Biochemist: The target is a putative glycoside hydrolase from Cellvibrionaceae, possibly just one domain, and the binder is a nanobody.

Target sequence: MKKSAFCHTRALIFCMVWAASASFAQSDEELNPNIFYLDQGHGVVPWELSLQFGQVLLENKTGATVKNSLVAKPAKRDKDGDAVRLTWNKKKVLNEWGDQNEAVSTLSLINKEGFIDLAEIRDQAALVIDLKVLERPNDHVTISLESNWDWKSRASIPLKNVLRKLPKKEWVSLPLPLQCFKGGDIDFTKLTSMMLLHTDGNLELEISGARLAAFPPEQVTCN

Starting nanobody: DVQLQESGGGLVQAGGSLRLSCAASGSSYFILVMGWWRQAPGKEREFVARIIDPGHIKLADSVKGRFTISIDSAENTLALQMNRLKPEDTAVYYCFAYNRGSYWGQGTQVTVSS

Here is the predicted structure of the unmutated complex.
């Protein structure tokens, strides 16, 4: 029997399986990386959580951009270190001549090894982000997908107004219908980044999960 | 390594328009941001515009409302549409890309006569 388990629980997803074994293998979880991209604040292999499009790899969920315009630290949702706290600081985004890093305050979730094909379910699925807003954004915020490692492909959803309406300091599961990502030359048959989260302003979030979920097309409103 | 090639510069009268293009070639994977900078004679290079994604475009205050940055899918290039040009827009315009470091084009001259 093929061991293909699709787990569907909150932050620690177990897939449905036919024959489970493991009277004492409760620590054995397999997450399908075609469906689960971030779990308990870490990338589901081969997905990597990083800053600046893979330029700053997070060690123990810790890292910062060169100017500290975006800083990552471990955080707690249910247990220590199962989330990442992200702090964007507008004052650290320098606008001086010669500062080529000012525009790169991007949290990135990238597959550098291959791509996934979500084209057949684009109209029936959402990217669900588990997050907690600590400080509301004061400027544009985008979340983007990318295909084929091609910067021209980036398709985005504006998040400023959405994030400002969420309750502060409460964990929520935010669904982002795949068909609402607009712009760019996105090719849903070759997705290589499932989250590029950027702002030049102030924002503070905690993030613990990113996954695909079914979403009825008749309920989609892209705002 | 990323190689950038600008085109579309030239001489234009004040109030006129030009469209600059930038083609990226070579190892162009993982480019995070593309943009335009300019340098007038005797001055330091200054920021003009950049794009990260369609929802994150930034323009210098001096060009807002007059310049537009975009991706030209038909030509597979980064474009800078420059309208209502002024003599102070005269400069060499450089295409810029960031991917683990800064990459610059050779520049294209834009001259705006009064």
């Amino acid at each position: 029997m093929k061991k293909s388990a699709f787990c569907h629980t909150r932050a620690l997803i177990f897939c449905m399986v036919w024959a489970a074994s493991a009277s004492f293998a409760q620590s054995d979880e397999e997450l399908n990386p075609n469906i689960f991209y971030l779990d308990q604040g870490h990338g589901v292999v081969p997905w990597e959580l990083s800053l600046q499009f893979g330029q700053v790899l997070l060690e123990n969920k810790t890292g910062a951009t060169v100017k500290n315009s975006l800083v990552a630290k471990p955080a707690k949702r249910d247990k220590d270190g199962d989330a990442v706290r992200l702090t964007w600081n507008k004052k650290k985004v320098l606008n001086e001549w010669g500062d080529q890093n000012e525009a790169v305050s991007t949290l990135s979730l990238i597959n550098k090894e291959g791509f996934i094909d979500l084209a057949e379910i684009r109209d029936q699925a959402a990217l669900v982000i588990d997050l907690k807003v600590l400080e509301r954004p004061n400027d544009h915020v985008t979340i983007s997908l990318e295909s084929n490692w091609d910067w021209k492909s980036r398709a985005s959803i504006p998040l400023k107004n959405v994030l400002r309406k969420l309750p502060k300091k409460e964990w929520v599961s935010l669904p982002l219908p795949l068909q609402c990502f607009k712009g760019g030359d996105i090719d849903f048959t070759k997705l290589t980044s499932m989250m590029l989260l950027h702002t030049d302003g102030n924002l503070e979030l905690e993030i613990s999960g990113a996954r695909l979920a079914a979403f009825p097309p008749e309920q989609v409103t892209c705002n | 390594d990323v190689q950038l090639q600008e085109s579309g510069g030239g001489l234009v009268q004040a109030g006129g328009s030009l469209r600059l293009s930038c083609a990226a070639s070579g190892s162009s994977y993982f480019i995070l941001v593309m943009g335009w900078w300019r340098q007038a004679p005797g001055k330091e290079r200054e920021f003009v515009a950049r794009i990260i994604d369609p929802g994150h475009i930034k323009l210098a205050d001096s060009v807002k409302g007059r310049f537009t940055i975009s991706i030209d899918s038909a030509e597979n290039t980064l474009a800078l549409q420059m309208n209502r040009l002024k003599p102070e827009d005269t400069a060499v315009y450089y295409c810029f890309a960031y991917n683990r470091g800064s990459y610059w084009g050779q520049g294209t001259q834009v001259t705006v006569s009064s």

What is the site like?

Structural biologist: It spans the target's helical W151 and K152, strand residues including T142, S144, S156 and H198, and loops bearing F53, W149, R154 and D200. Numbering runs sequentially along each chain, with no antibody scheme. All structures and outcomes here come from computation, and none from measurement.

Biochemist: What does Y29F+G55R do?

Structural biologist: Y29 in CDR1 rests on target W149, while G55 in CDR2 grazes target H140, T142 and S156. The mutant ranks worse than the start, which remains the incumbent, the design we build on. No reliable pose emerges, so contacts cannot explain the loss.

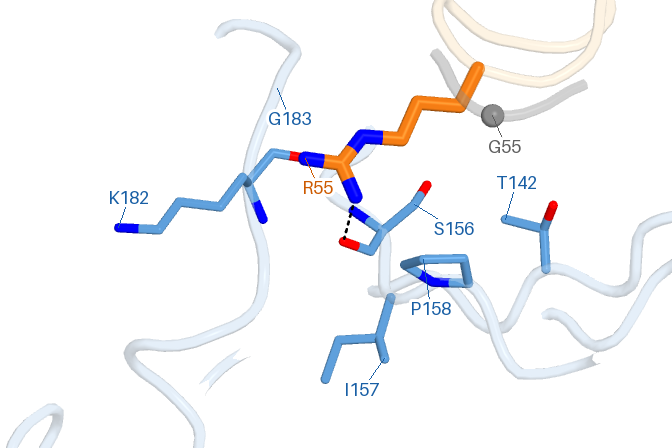
Binder G55R near target T142, S156 and K182, with the old side chain gray, the new one orange and target residues blue. Each close-up shows one of several predicted models, with close polar atoms joined by dashes; some don't hold up in repeat predictions, and the text doesn't count them.

Biochemist: And S28M+P54H?

Structural biologist: S28 in CDR1 skims target W151, and P54 in CDR2 lies against target R154 and G183. Predicted binding is much weaker, with no dependable pose. Losing proline may loosen CDR2, though either edit could be responsible.

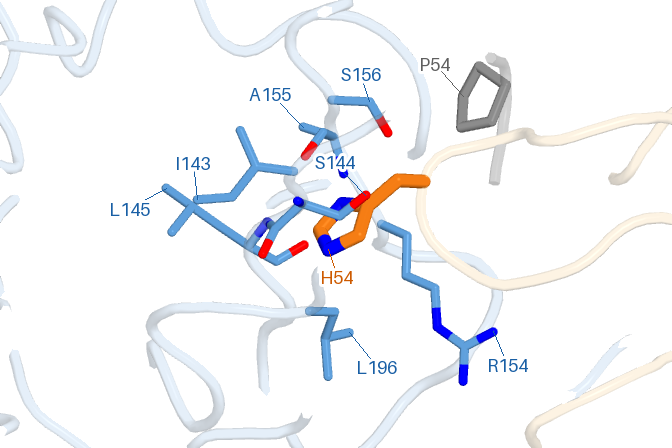
Binder P54H laid onto the earlier design's pose, near target S144, R154 and S156.

Biochemist: What about F30A+R50E?

Structural biologist: F30 in CDR1 contacts target W149, and their backbones share a hydrogen bond. R50 in CDR2 forms a salt bridge with target D200. This pair comes out far behind in the prediction. Its placement is uncertain, but alanine removes an aromatic surface, and glutamate probably repels the target aspartate.

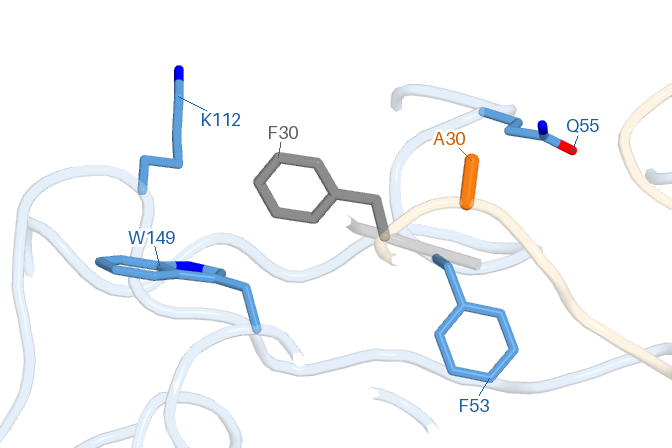
Binder F30A with target F53, Q55, K112 and W149.

Biochemist: How does Y29D+L32M fare?

Structural biologist: Both are in CDR1. Y29 leans on target W149, while L32 sits against target Q52, F53 and V104 and makes a backbone hydrogen bond to target R154. The mutant ranks far better and becomes the incumbent. Both new residues keep those contacts, and M32 also reaches target Q55. Flexible methionine may fit this partly polar patch more closely, although the aspartate could contribute too.

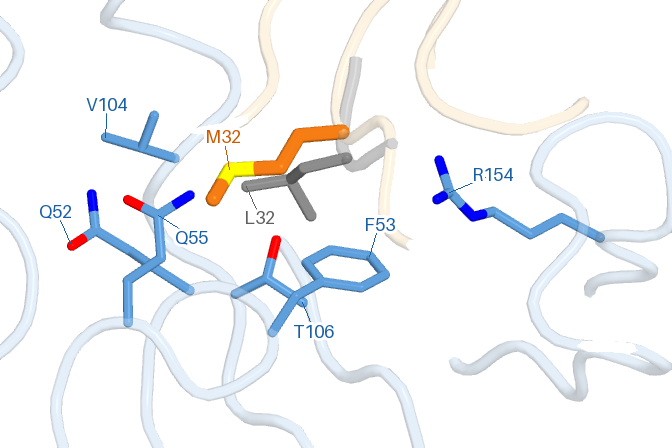
Binder L32M among target Q52, F53, Q55, V104 and R154.

Biochemist: From there, what happens with F30I+I31D?

Structural biologist: F30 now touches target K112 as well as W149. I31, also in CDR1, rests on target W151, its backbone bonded to target R154. Predicted binding is greatly reduced, and no trustworthy pose results. Placing a charge against tryptophan is plausibly costly, as is losing the neighbouring ring.

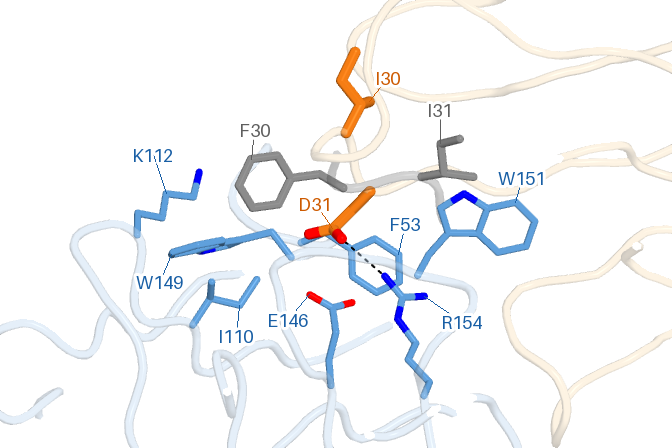
Binder F30I+I31D with target K112, W149, W151 and R154.

Biochemist: And I31G+R100Y?

Structural biologist: I31 covers target W151, and R100 in CDR3 touches target Q55 while lying near the like charge of target K112. The combination is predicted to be very harmful. There is no firm pose to inspect, but glycine presumably gives up hydrophobic packing and slackens the loop, which could outweigh any relief of repulsion.

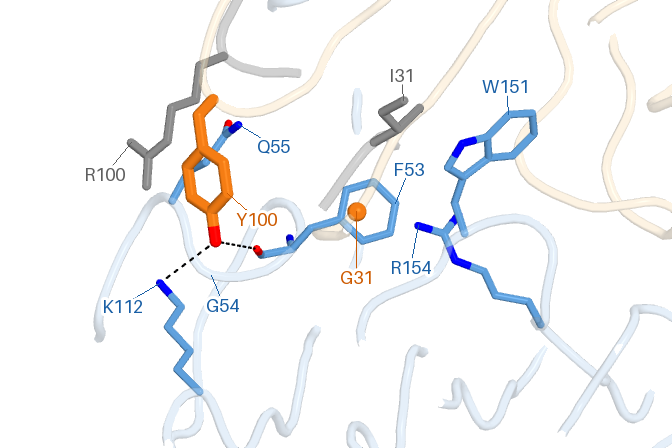
Binder I31G+R100Y with target Q55, K112, W151 and R154.

Biochemist: What does the prediction say about F30Y+D53N?

Structural biologist: F30 contacts target K112 and W149. D53 in CDR2 hydrogen-bonds to target T142 and lies against target R154. This mutant ranks worse than the incumbent. N53 bonds to target T142, S144 and S156, and Y30 bonds to target E146 while touching target F53, I110 and W149. However, the backbone bond to target W149 goes, as do the contacts of D29 with that tryptophan and M32 with target V104. Accommodating the hydroxyl may pull CDR1 out of place.

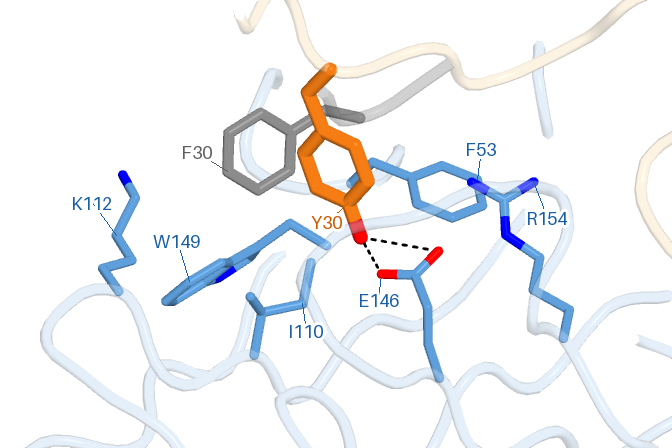
Binder F30Y with target F53, I110, E146 and W149.

Biochemist: How about K58H+R100S?

Structural biologist: K58 in CDR2 only brushes target D200, and R100 touches target Q55 near target K112. Predicted binding is weaker. H58 gains a hydrogen bond to target D200, and further contacts form with target Q100, N101 and E102, while S100 hardly reaches target Q55. Losing arginine's packing may matter, but the contacts give no clear explanation.

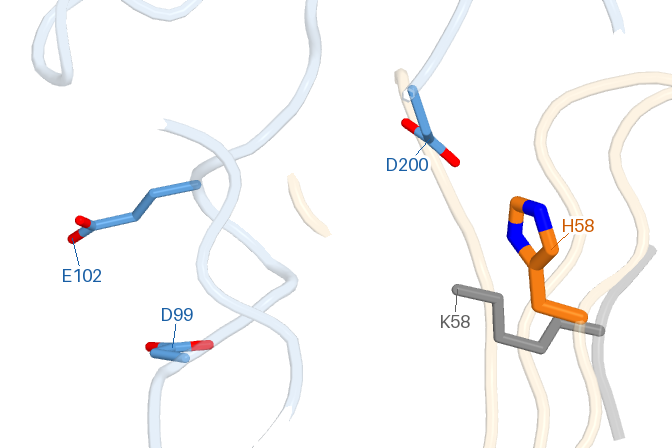
Binder K58H beside target D99, E102 and D200.

Biochemist: What comes of M34W+G55Q?

Structural biologist: M34 in CDR1 sits against target W151, and G55 lightly touches target H140 and T142. The mutant ranks far worse and cannot be placed with confidence. A bulky tryptophan may crowd the space around target W151, though its effect is not isolated.

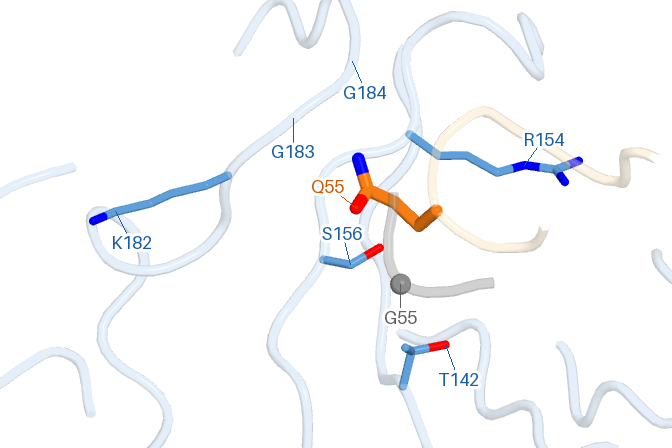
Binder G55Q with target T142, R154, S156 and K182.

Biochemist: And I31F+G55N?

Structural biologist: I31 meets target W151 and bonds through its backbone to target R154, while G55 grazes target H140 and T142. In the prediction, this pair falls far behind. The pose shifts, with N55 bonding to target S156 and the backbone of target R154. F31 scarcely meets target W151, and D29 and F30 both lose target W149. The new polar contacts apparently cannot replace CDR1's hold on the tryptophans.

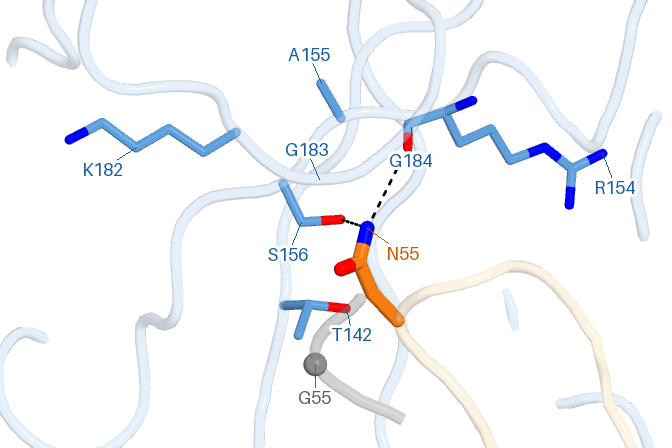
Binder G55N with target T142, R154 and S156.

Biochemist: What about F30Y+K58T?

Structural biologist: F30 lies against target K112 and W149, and K58 just reaches target D200. Predicted binding is sharply reduced, leaving no reliable pose. Both mutants containing F30Y lose, which casts suspicion on the hydroxyl, but each carries another edit.

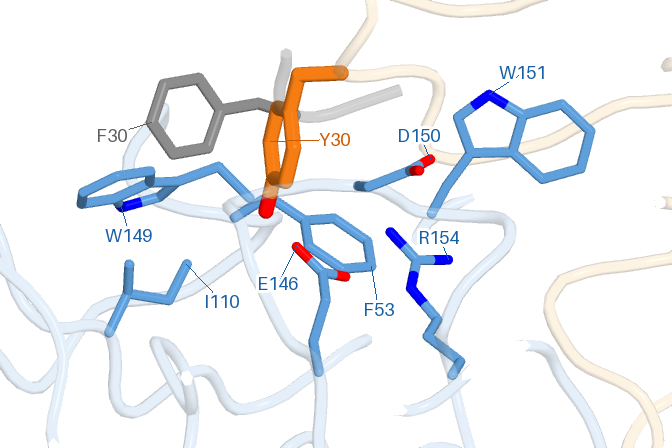
Binder F30Y amid target F53, E146, W149 and W151.

Biochemist: How does G55M+H56F compare?

Structural biologist: G55 makes only glancing contact. Its CDR2 neighbour H56 touches target H140, V141, T142 and H198, hydrogen-bonding to that threonine and the backbone of target H140. Predicted binding is stronger, making this the incumbent. M55 reaches target S156, P158 and K182, while F56 spreads across target H140, T142, H198, T199 and D200. D53 gains bonds to target S144 and S156. Broader packing seems to outweigh the loss of histidine's hydrogen bonds and of F30's backbone bond to target W149.

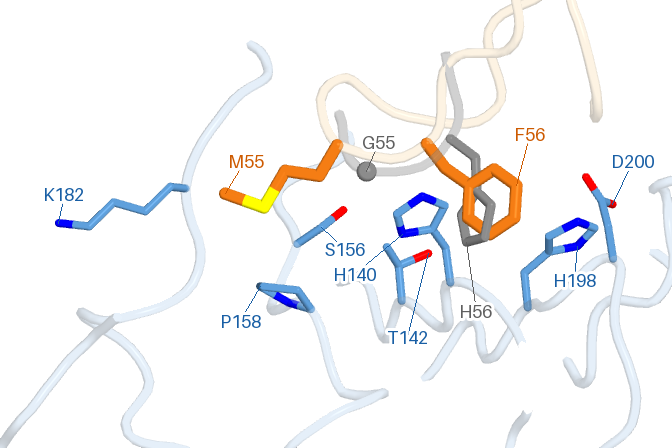
Binder G55M+H56F with target H140, T142, S156, P158, K182 and H198.

Biochemist: What does S28T+D53N do on that background?

Structural biologist: S28 skims target W151, and D53 bonds to target T142, S144 and S156 while resting on target R154. The mutant comes out ahead in the prediction and takes over as incumbent. T28 brushes target W149 and W151, and N53 keeps the hydrogen bonds. Binder F96 gains contact with target N101, while M55 loses target P158. The target's hydroxyls appear to accept a neutral amide, but these small changes do not clearly explain the gain. D53N also appears in a losing pair, so its own contribution is unresolved.

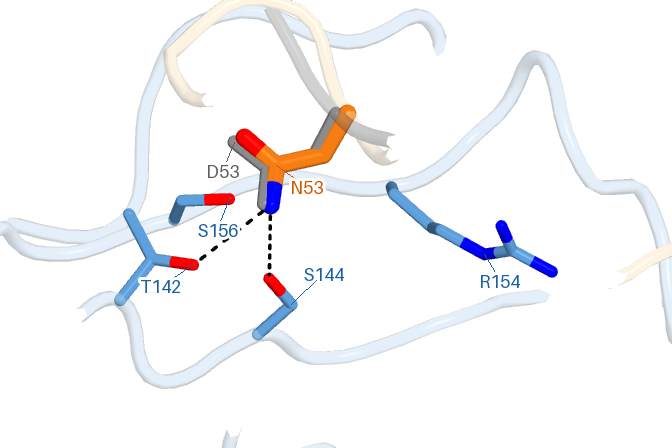
Binder D53N with target T142, S144, R154 and S156.

Biochemist: And R50N+N53I?

Structural biologist: R50 pairs with target D200, and N53 bonds to target T142, S144 and S156. Replacing them is predicted to be very harmful. No convincing pose remains, probably because asparagine cannot form the salt bridge and isoleucine's side chain cannot hydrogen-bond.

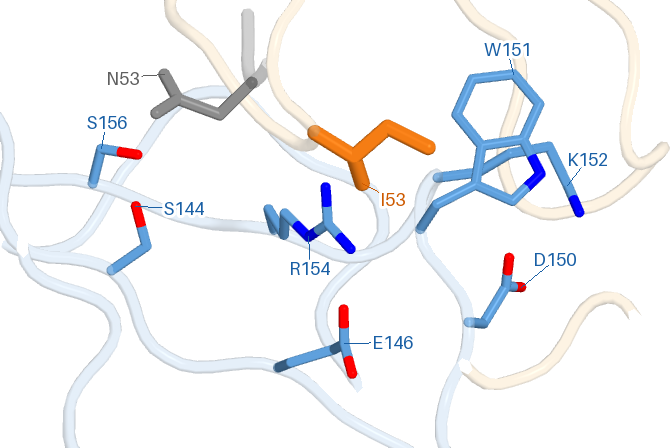
Binder N53I laid onto the earlier design's pose, near target S144, R154 and S156.

Biochemist: What happens with I52Y+R100I?

Structural biologist: I52 in CDR2 touches target H198 and makes a backbone bond to target R154. R100, still near target K112, now hydrogen-bonds with target G54 and Q55. This mutant ranks far worse. Y52 keeps its predecessor's contacts and adds a bond to target T106, but I100 has no stable partner. F30 regains its backbone bond to target W149 yet loses target K112, and framework L78 loses target W151. Releasing arginine's hold or accommodating the larger ring may disturb the wider fit.

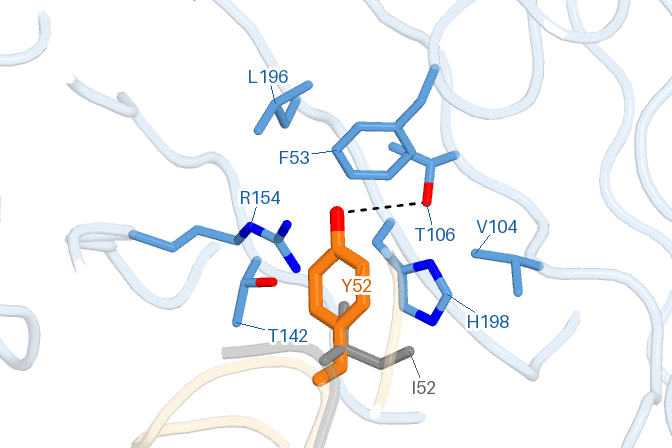
Binder I52Y with target V104, T106, R154 and H198.

Biochemist: Which design is best overall?

Structural biologist: The one carrying S28T+Y29D+L32M+D53N+G55M+H56F. It ranks far better than the start, and its interface is predicted with confidence.

Its sequence: DVQLQESGGGLVQAGGSLRLSCAASGSTDFIMVMGWWRQAPGKEREFVARIINPMFIKLADSVKGRFTISIDSAENTLALQMNRLKPEDTAVYYCFAYNRGSYWGQGTQVTVSS

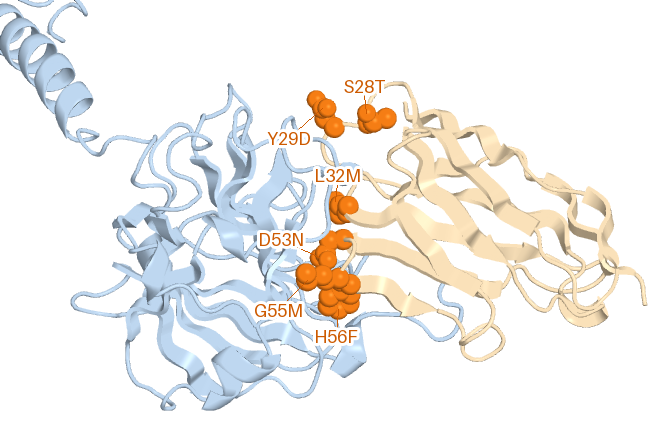
The whole final complex, with the target pale blue, the binder pale orange and side chains that differ from the start as orange spheres.

Biochemist: So what does this target want from a binder?

Structural biologist: Because the edits come in pairs, individual preferences are inferences. In CDR1, the predictions favor phenylalanine at 30 against target W149, and medium-sized hydrophobic residues at 31 and 34 around target W151, supported by framework I71 and L78. They also favor methionine at 32 against target F53 and Q55, together with aspartate at 29.

In CDR2, they favor arginine at 50 facing target D200, isoleucine at 52, proline at 54, and a small hydrogen-bonding side chain at 53 for target T142, S144 and S156. Methionine at 55 with phenylalanine at 56 extends the packing. In CDR3, arginine at 100 is preferred despite nearby target K112, as every mutant replacing it ranks worse.

The predictions disfavor pairs that replace binder F30 or I31, enlarge 34 or 52, remove the charge at 50, or put arginine, glutamine or asparagine at 55. Extra hydrogen bonds do not appear to compensate when packing on the target's W149 or W151 is lost.